Designing a nanobody against a Vibrionaceae copper(I)-binding protein

Target, the copper(I)-binding protein: MTSFKSFVAAIAFMVAPFVHAHGEFFIHDAYARATAPGAPNSAAFMVIDNQSKVLKRVVSASTPAAKRVELHEHAMVDGMMEMRQIAQILVPKGEQVTLKPGGLHVMLFDLTQPLKVGEHISLTLNTADGHSLTKKIPVKSVMAGMKHHGKEMHANHE

Starting nanobody, numbered sequentially rather than by an antibody scheme: EVQLAESGGGLVEPGGSLRLSCAASGRTGSIESMGWGRQAPGKQRELVATIFFDGSTKYVDSVKGRFTISRDNAKNTVYLQMNSLKPEDTAVYYCNALYWGPSGPSENSWGQGTQVTVSS

Predicted starting complex, target first:
């Protein structure tokens, strides 16, 4: 009456190789900036997390929400900060890269419609090795909470 | 475009404090960052403090720990609190806005400047 146990053990062994198939390259904390009235462009920000054992290179991005999408960084030009297009974002093995205001970011040019707080857009990142990662990201306005970004003025500590 | 109006400059002794203000008007909804540049006699203008639309800040090393940039979004106004002032902080201070232009990727606007003089 114990012969069934031997077949179950063999089947369970074949499941283990798939545990890591989906969990090596991620987008965290992603959002797109809500647009001002009449603004034709916006940007997206995120943390790109490479838990794989190889360098990942993000070489392009796309969204139905914009006609043209470009990878950008801030650069110093004549002593001033300006934004410029770059060919790729490198994400070293086992590391995270943060796309944030004043740093690396994804520019969304010629929006198909205004981006409104409470909406989501679909954003795809493409890597040089031919993989794509798509995520539905919220549209946020960061200005609503900006008065409180500093430390609490009535501190519980010295 | 974005128009900027600075105030709060003046003469102060070394170790003193000043607070600069800058009010933005015009197409303020596309502002990515506001900040302060300074220009000492015979030198190029340099950004010294920046606040981005998400509230994050950047400073040059020479002012870290002494200068604090903050923003009041309801008034479209940024402030520069300058503490422990040194003679080398003497300069004309200009408000700056970096914003997404209607046809280009980015544009800078500058205010007219306010003089800060630190001397005994």
């Amino acid at each position: 009456m114990t012969s069934f146990k031997s077949f179950v053990a063999a089947i369970a062994f074949m499941v283990a190789p798939f545990v890591h198939a989906h969990g090596e390259f991620f987008i965290h904390d992603a959002y797109a900036r809500a647009t001002a009235p009449g603004a034709p462009n916006s940007a997206a920000f995120m943390v790109i997390d490479n838990q794989s054992k190889v360098l990942k290179r993000v070489v392009s991005a796309s969204t139905p929400a914009a006609k043209r999408v470009e990878l950008h960084e801030h650069a110093m030009v004549d002593g001033m900060m300006e934004m410029r297009q770059i060919a790729q974002i490198l994400v070293p093995k086992g590391e995270q890269v943060t796309l944030k205001p004043g740093g690396l970011h994804v520019m969304l040019f010629d929006l198909t419609q205004p981006l409104k707080v409470g909406e989501h857009i679909s954003l795809t990142l493409n890597t040089a090795d031919g993989h794509s990662l798509t995520k539905k990201i919220p549209v946020k306005s960061v200005m609503a909470g900006m008065k409180h970004h500093g430390k609490e003025m009535h501190a519980n500590h010295e | 475009e974005v128009q900027l109006a600075e105030s709060g400059g003046g003469l102060v002794e070394p170790g003193g404090s000043l607070r600069l203000s800058c009010a933005a008007s015009g197409r303020t909804g596309s502002i990515e960052s506001m900040g302060w540049g300074r220009q000492a006699p015979g030198k190029q203008r340099e950004l010294v403090a920046t606040i981005f639309f998400d509230g994050s800040t950047k400073y040059v090393d020479s002012v870290k720990g002494r200068f604090t940039i903050s923003r009041d979004n309801a008034k479209n106004t940024v402030y520069l609190q300058m503490n422990s002032l040194k003679p080398e902080d003497t300069a004309v201070y200009y408000c700056n806005a970096l914003y997404w232009g209607p046809s280009g990727p980015s544009e800078n606007s500058w205010g007219q400047g306010t003089q800060v003089t630190v001397s005994s």

None of these binders has been made or assayed; all structures and binding effects are predictions.

1. How does G29Q+F53W+W100Y, with a change in each CDR, compare with the start? Result: The modelled interaction gets stronger, and this variant becomes the running best. Gln29 hydrogen-bonds with target Arg33 and Ala36, which glycine only grazed. Trp53 keeps target Arg33, Pro101 and Val142, trades Phe45 for Tyr31 and Ser141, and hydrogen-bonds to Val142's backbone. Tyr100 keeps target Arg33, Ala43 and Met83, exchanging Asn41 and Ser42 for Met107. The credit cannot be divided among the three changes.

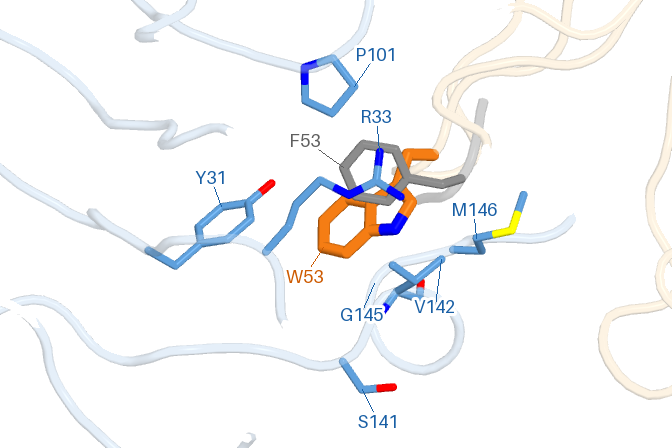
F53W near target Tyr31, Arg33, Pro101 and Val142, with the old side chain gray, the new one orange and target residues blue. The close-ups each come from a single predicted structure, whose polar contacts are dashed; only those that persist from model to model count as bonds in the text.

2. What does Y100L do in CDR3? Result: It is predicted to diminish binding sharply. Leucine still meets target Met83 and Met107 but loses Arg33 and Ala43. The nanobody repositions, and its Glu32 leaves target Pro101 and Gly102. Hydrophobicity without the ring's reach seems insufficient.

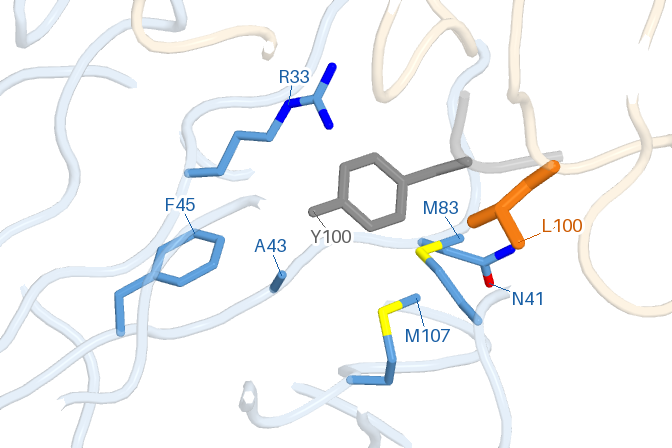
Y100L with target Arg33, Ala43, Met83 and Met107.

3. How does S30E+F52T+Y100Q, spanning all three CDRs, fare? Result: It is far inferior by the score. No reliable binding arrangement emerges, so the new contacts are unknown. Removing two rings, Phe52 from target Met81 and Tyr100 from target Met83 and Met107, is a plausible cause, though no change is isolated.

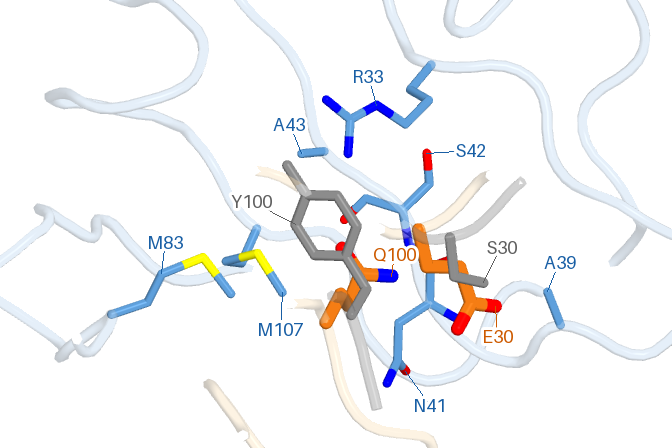
Y100Q and S30E with target Arg33, Asn41, Met83 and Met107.

4. What follows from G55L in CDR2? Result: It is predicted to be harmless, with no real gain, and is not kept. Glycine only brushes target Met146 and His149, and leucine finds no lasting partner, suggesting a peripheral position.

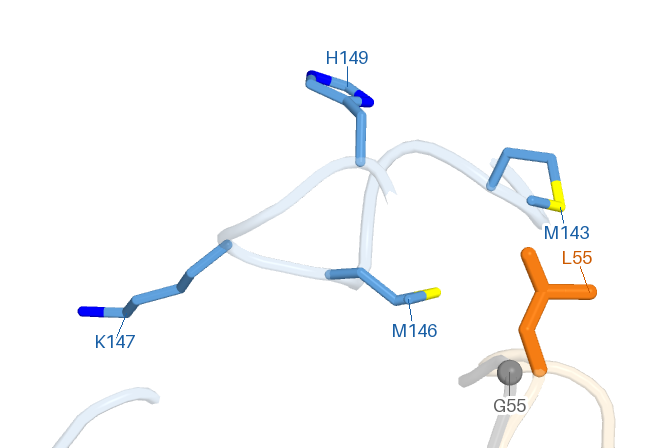
G55L near target Met143, Met146 and His149.

5. What happens with Y100I in CDR3? Result: The modelled interaction gets weaker. Isoleucine touches target Met83, Met107 and Phe109 but gives up Arg33 and Ala43. The binder moves, and the backbones of its Gln29 and Ile31 lose hydrogen bonds to target Arg33. Like leucine, a branched chain appears to replace the ring poorly.

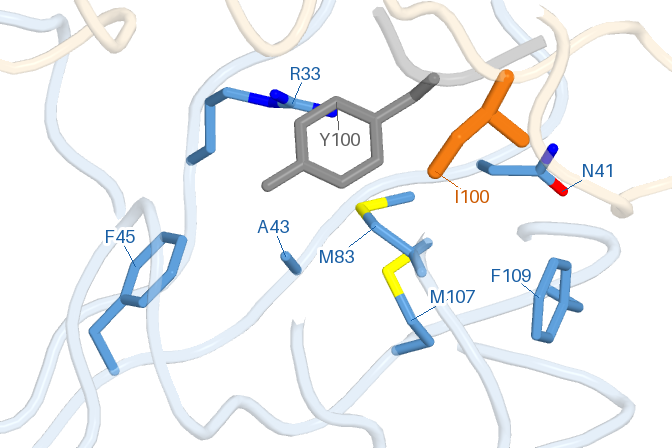
Y100I with target Arg33, Met83, Met107 and Phe109.

6. What is the effect of G55D+P102A+N108R in CDR2 and CDR3? Result: The combination is predicted to be harmful. Asp55 and Ala102 make no persistent contacts where their predecessors made faint ones. Arg108 keeps asparagine's hydrogen bond to target Met81 and adds a salt bridge with Glu82, but loses Met80. Binder Leu98 also leaves target Met81, and binder Ser106 loses its hydrogen bond to target Met83. These losses may outweigh the new charge pair.

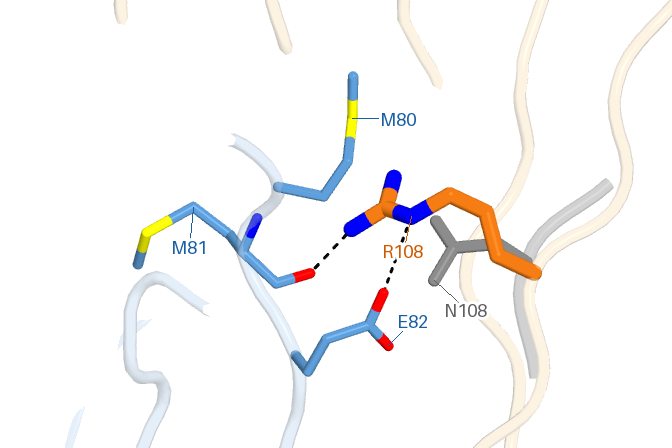
N108R beside target Met80, Met81 and Glu82.

7. How does F52N affect CDR2? Result: This variant is inferior by the score. Phenylalanine lies against target Met81, Pro101 and Gly102; asparagine keeps only Pro101, hydrogen-bonding to its backbone. Binder Tyr100 trades target Arg33 for His72, while binder Glu32 loses target Pro101 and Gly102. A small amide probably cannot replace the ring's nonpolar cover over the methionine.

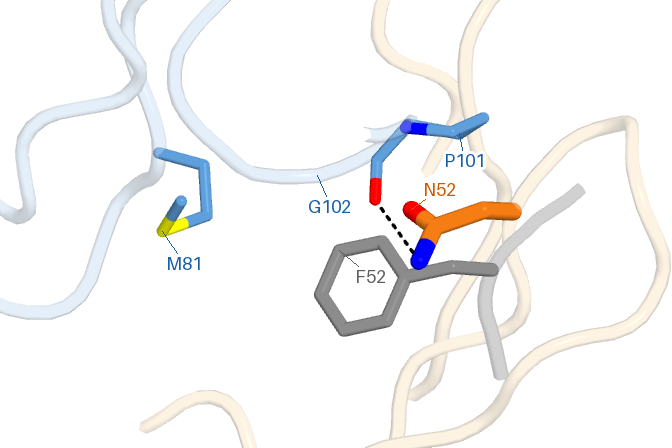
F52N with target Met81, Pro101 and Gly102.

8. What comes of E32K+T57Q+Y100V, one change per CDR? Result: The modelled interaction gets much weaker, and no trustworthy complex is found. Lysine reverses the charge of Glu32, which hydrogen-bonded to target His74 and Gly102, and valine removes the Tyr100 ring. Either could be responsible. Thr57 had no stable contact, but its change cannot be judged separately.

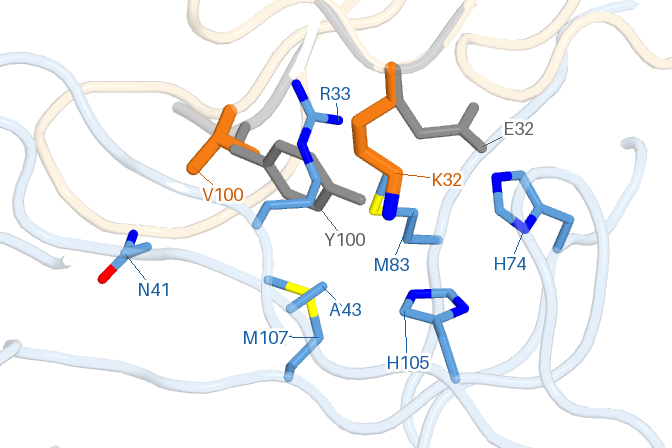
E32K and Y100V laid onto the earlier design's pose, with target Arg33, His74, Met83 and Met107.

9. What does G55F do in CDR2? Result: Predicted binding is essentially unchanged, and glycine stays. The ring reaches target Met143, in place of glycine's glancing contacts with Met146 and His149. As with leucine, bulk here seems tolerated but unrewarded.

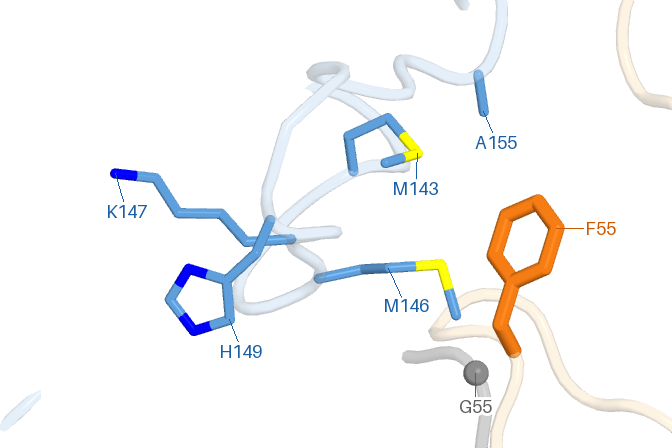
G55F near target Met143, Met146 and His149.

10. How does P105K in CDR3 fare? Result: It is predicted to boost binding and joins the running best. Proline rested against target His72 and Phe109, whereas lysine has no consistent partner. The nanobody resettles: its Tyr100 now meets target His72 and hydrogen-bonds to His72 and His105, although its Gln29 and Ile31 lose their bonds to target Arg33. The benefit is probably indirect, with proline's removal freeing room or loop flexibility for the tyrosine.

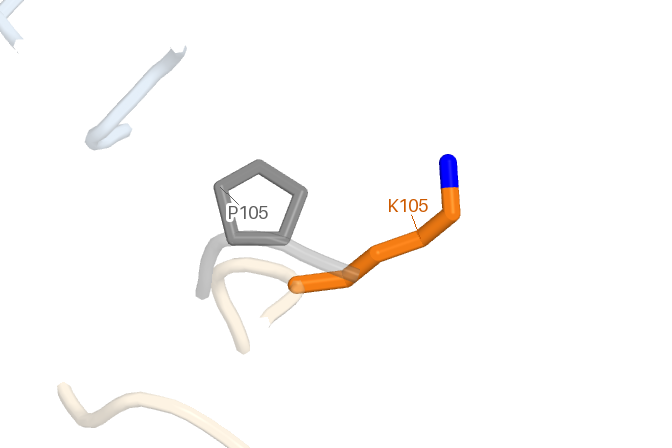
P105K, with the old binder laid onto the new pose and no target residue close enough to draw.

11. What happens when S106A removes a hydroxyl from CDR3? Result: It is predicted to be very harmful. Alanine still touches target Met83 but loses serine's hydrogen bond to that residue's backbone. Binder Tyr100 also loses its bond to target His105, suggesting that serine helps position the loop.

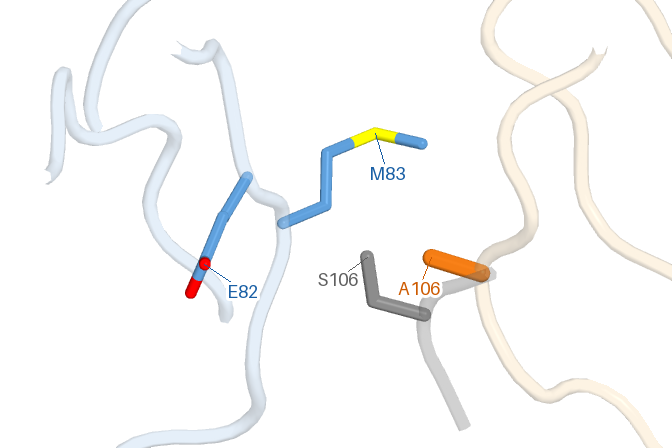
S106A beside target Glu82 and Met83.

12. What is the effect of L98S in CDR3? Result: The modelled interaction gets weaker. Leucine nestles against target Met81 and Met83, which serine scarcely reaches. A short polar side chain likely leaves these greasy residues poorly covered.

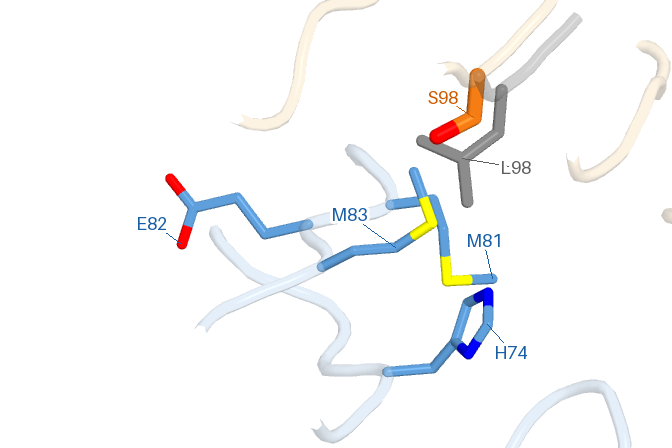
L98S with target His74, Met81 and Met83.

13. How does Y100M in CDR3 compare with the running best? Result: It is inferior by the score. Methionine preserves contact with target Met83, Met107 and Phe109 but loses His72 and both histidine hydrogen bonds. Tyrosine appears to suit this mixed surface by offering a nonpolar ring and a polar tip together.

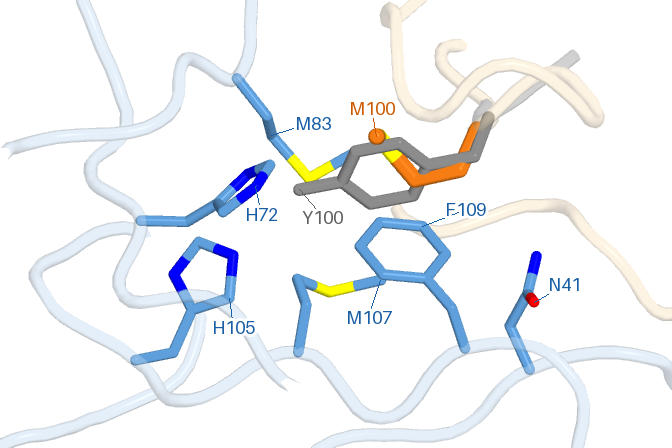
Y100M with target His72, Met83, His105, Met107 and Phe109.

14. What follows from S106K in CDR3? Result: It is predicted to diminish binding. Lysine retains both the contact and the hydrogen bond with target Met83. However, binder Tyr100 loses its bond to target His105, and binder Asn108 its bond to target Met81, despite new contacts elsewhere with target His74 and Met76. Serine's small size may matter alongside its hydrogen bonding.

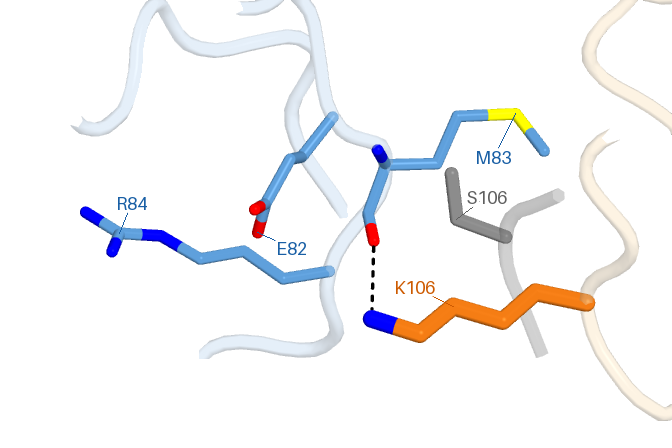
S106K with target Glu82, Met83 and Arg84.

15. What does L98P do in CDR3? Result: This change is predicted to be harmful. Proline keeps target Met81 but loses Met83, and a new contact between binder Leu47 and target Met76 does not compensate. Both replacements suggest that position 98 needs enough nonpolar length to span two methionines.

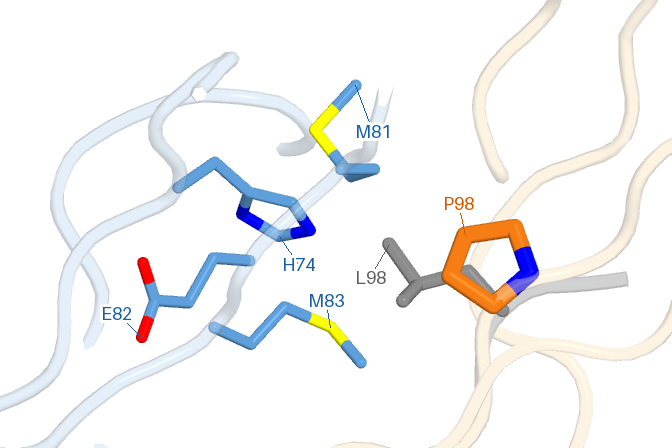
L98P with target His74, Met81 and Met83.

16. How does W53D in CDR2 turn out? Result: The modelled interaction gets weaker. Aspartate forms a salt bridge with target Arg33 and still touches Val142, but loses Tyr31. Tryptophan's broad face, lying against all three, appears to be worth more than the charge pair.

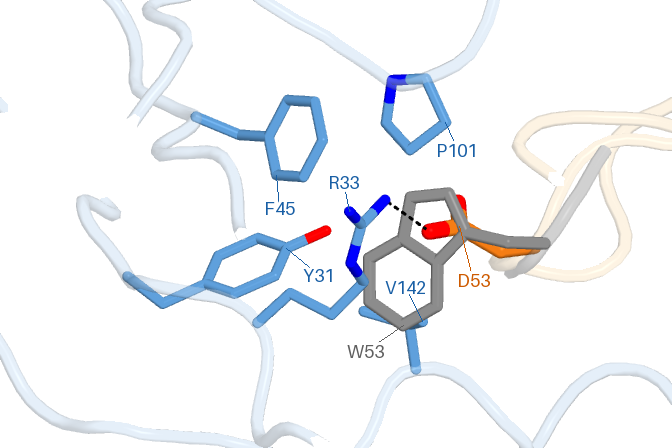
W53D with target Tyr31, Arg33 and Val142.

17. What is the effect of S30V in CDR1? Result: It is predicted to be helpful and is kept. Serine had no regular partner; valine just grazes target Pro40, while binder Trp53 regains contact with target Ser141. These small differences do not clearly explain the gain.

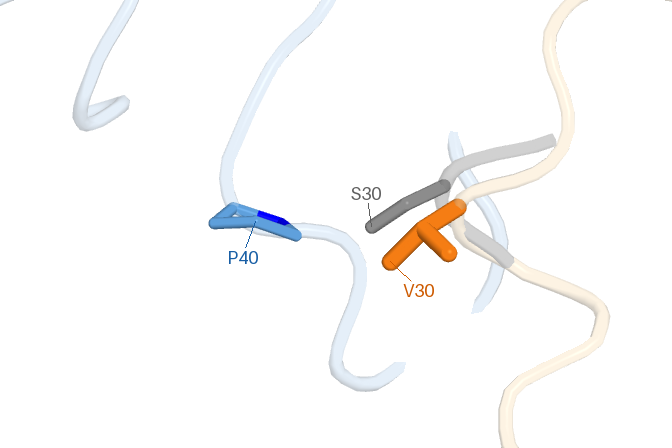
S30V near target Pro40.

The best design carries G29Q+S30V+F53W+W100Y+P105K. It is far superior to the start by the score, and its interface is predicted with confidence.

Final nanobody: EVQLAESGGGLVEPGGSLRLSCAASGRTQVIESMGWGRQAPGKQRELVATIFWDGSTKYVDSVKGRFTISRDNAKNTVYLQMNSLKPEDTAVYYCNALYYGPSGKSENSWGQGTQVTVSS

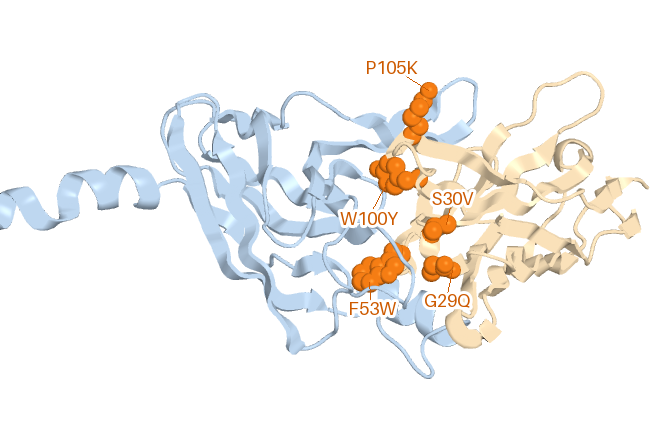
The whole final complex, with the target pale blue, the binder pale orange and side chains that differ from the start as orange spheres.

The predictions favor a binder that covers the target's methionine-rich strands with nonpolar side chains and secures them with hydrogen bonds. In CDR3, that means Leu98 across target Met81 and Met83, and Tyr100 against target Met83, Met107 and Phe109 while bonding to His72 and His105. Small, polar Ser106 is favored at target Met83's backbone, as is lysine over proline at binder position 105. In CDR2, the preference is for rings: Phe52 on target Met81, Pro101 and Gly102, and Trp53 on target Tyr31, Arg33 and Val142.

Other final contacts were never tested singly. Binder Glu32 pairs with target Arg33, binder Asn108 bonds to target Met81, and framework Arg45, Leu47 and Trp110 meet target Gly79 through Met81. Valine is preferred to serine at binder position 30, while bulk at 55 adds little. The predictions argue against aliphatic replacements for Tyr100, shortening Leu98, substituting alanine or lysine for Ser106, and trading either CDR2 ring for a small polar residue, even one that gains a hydrogen bond or salt bridge.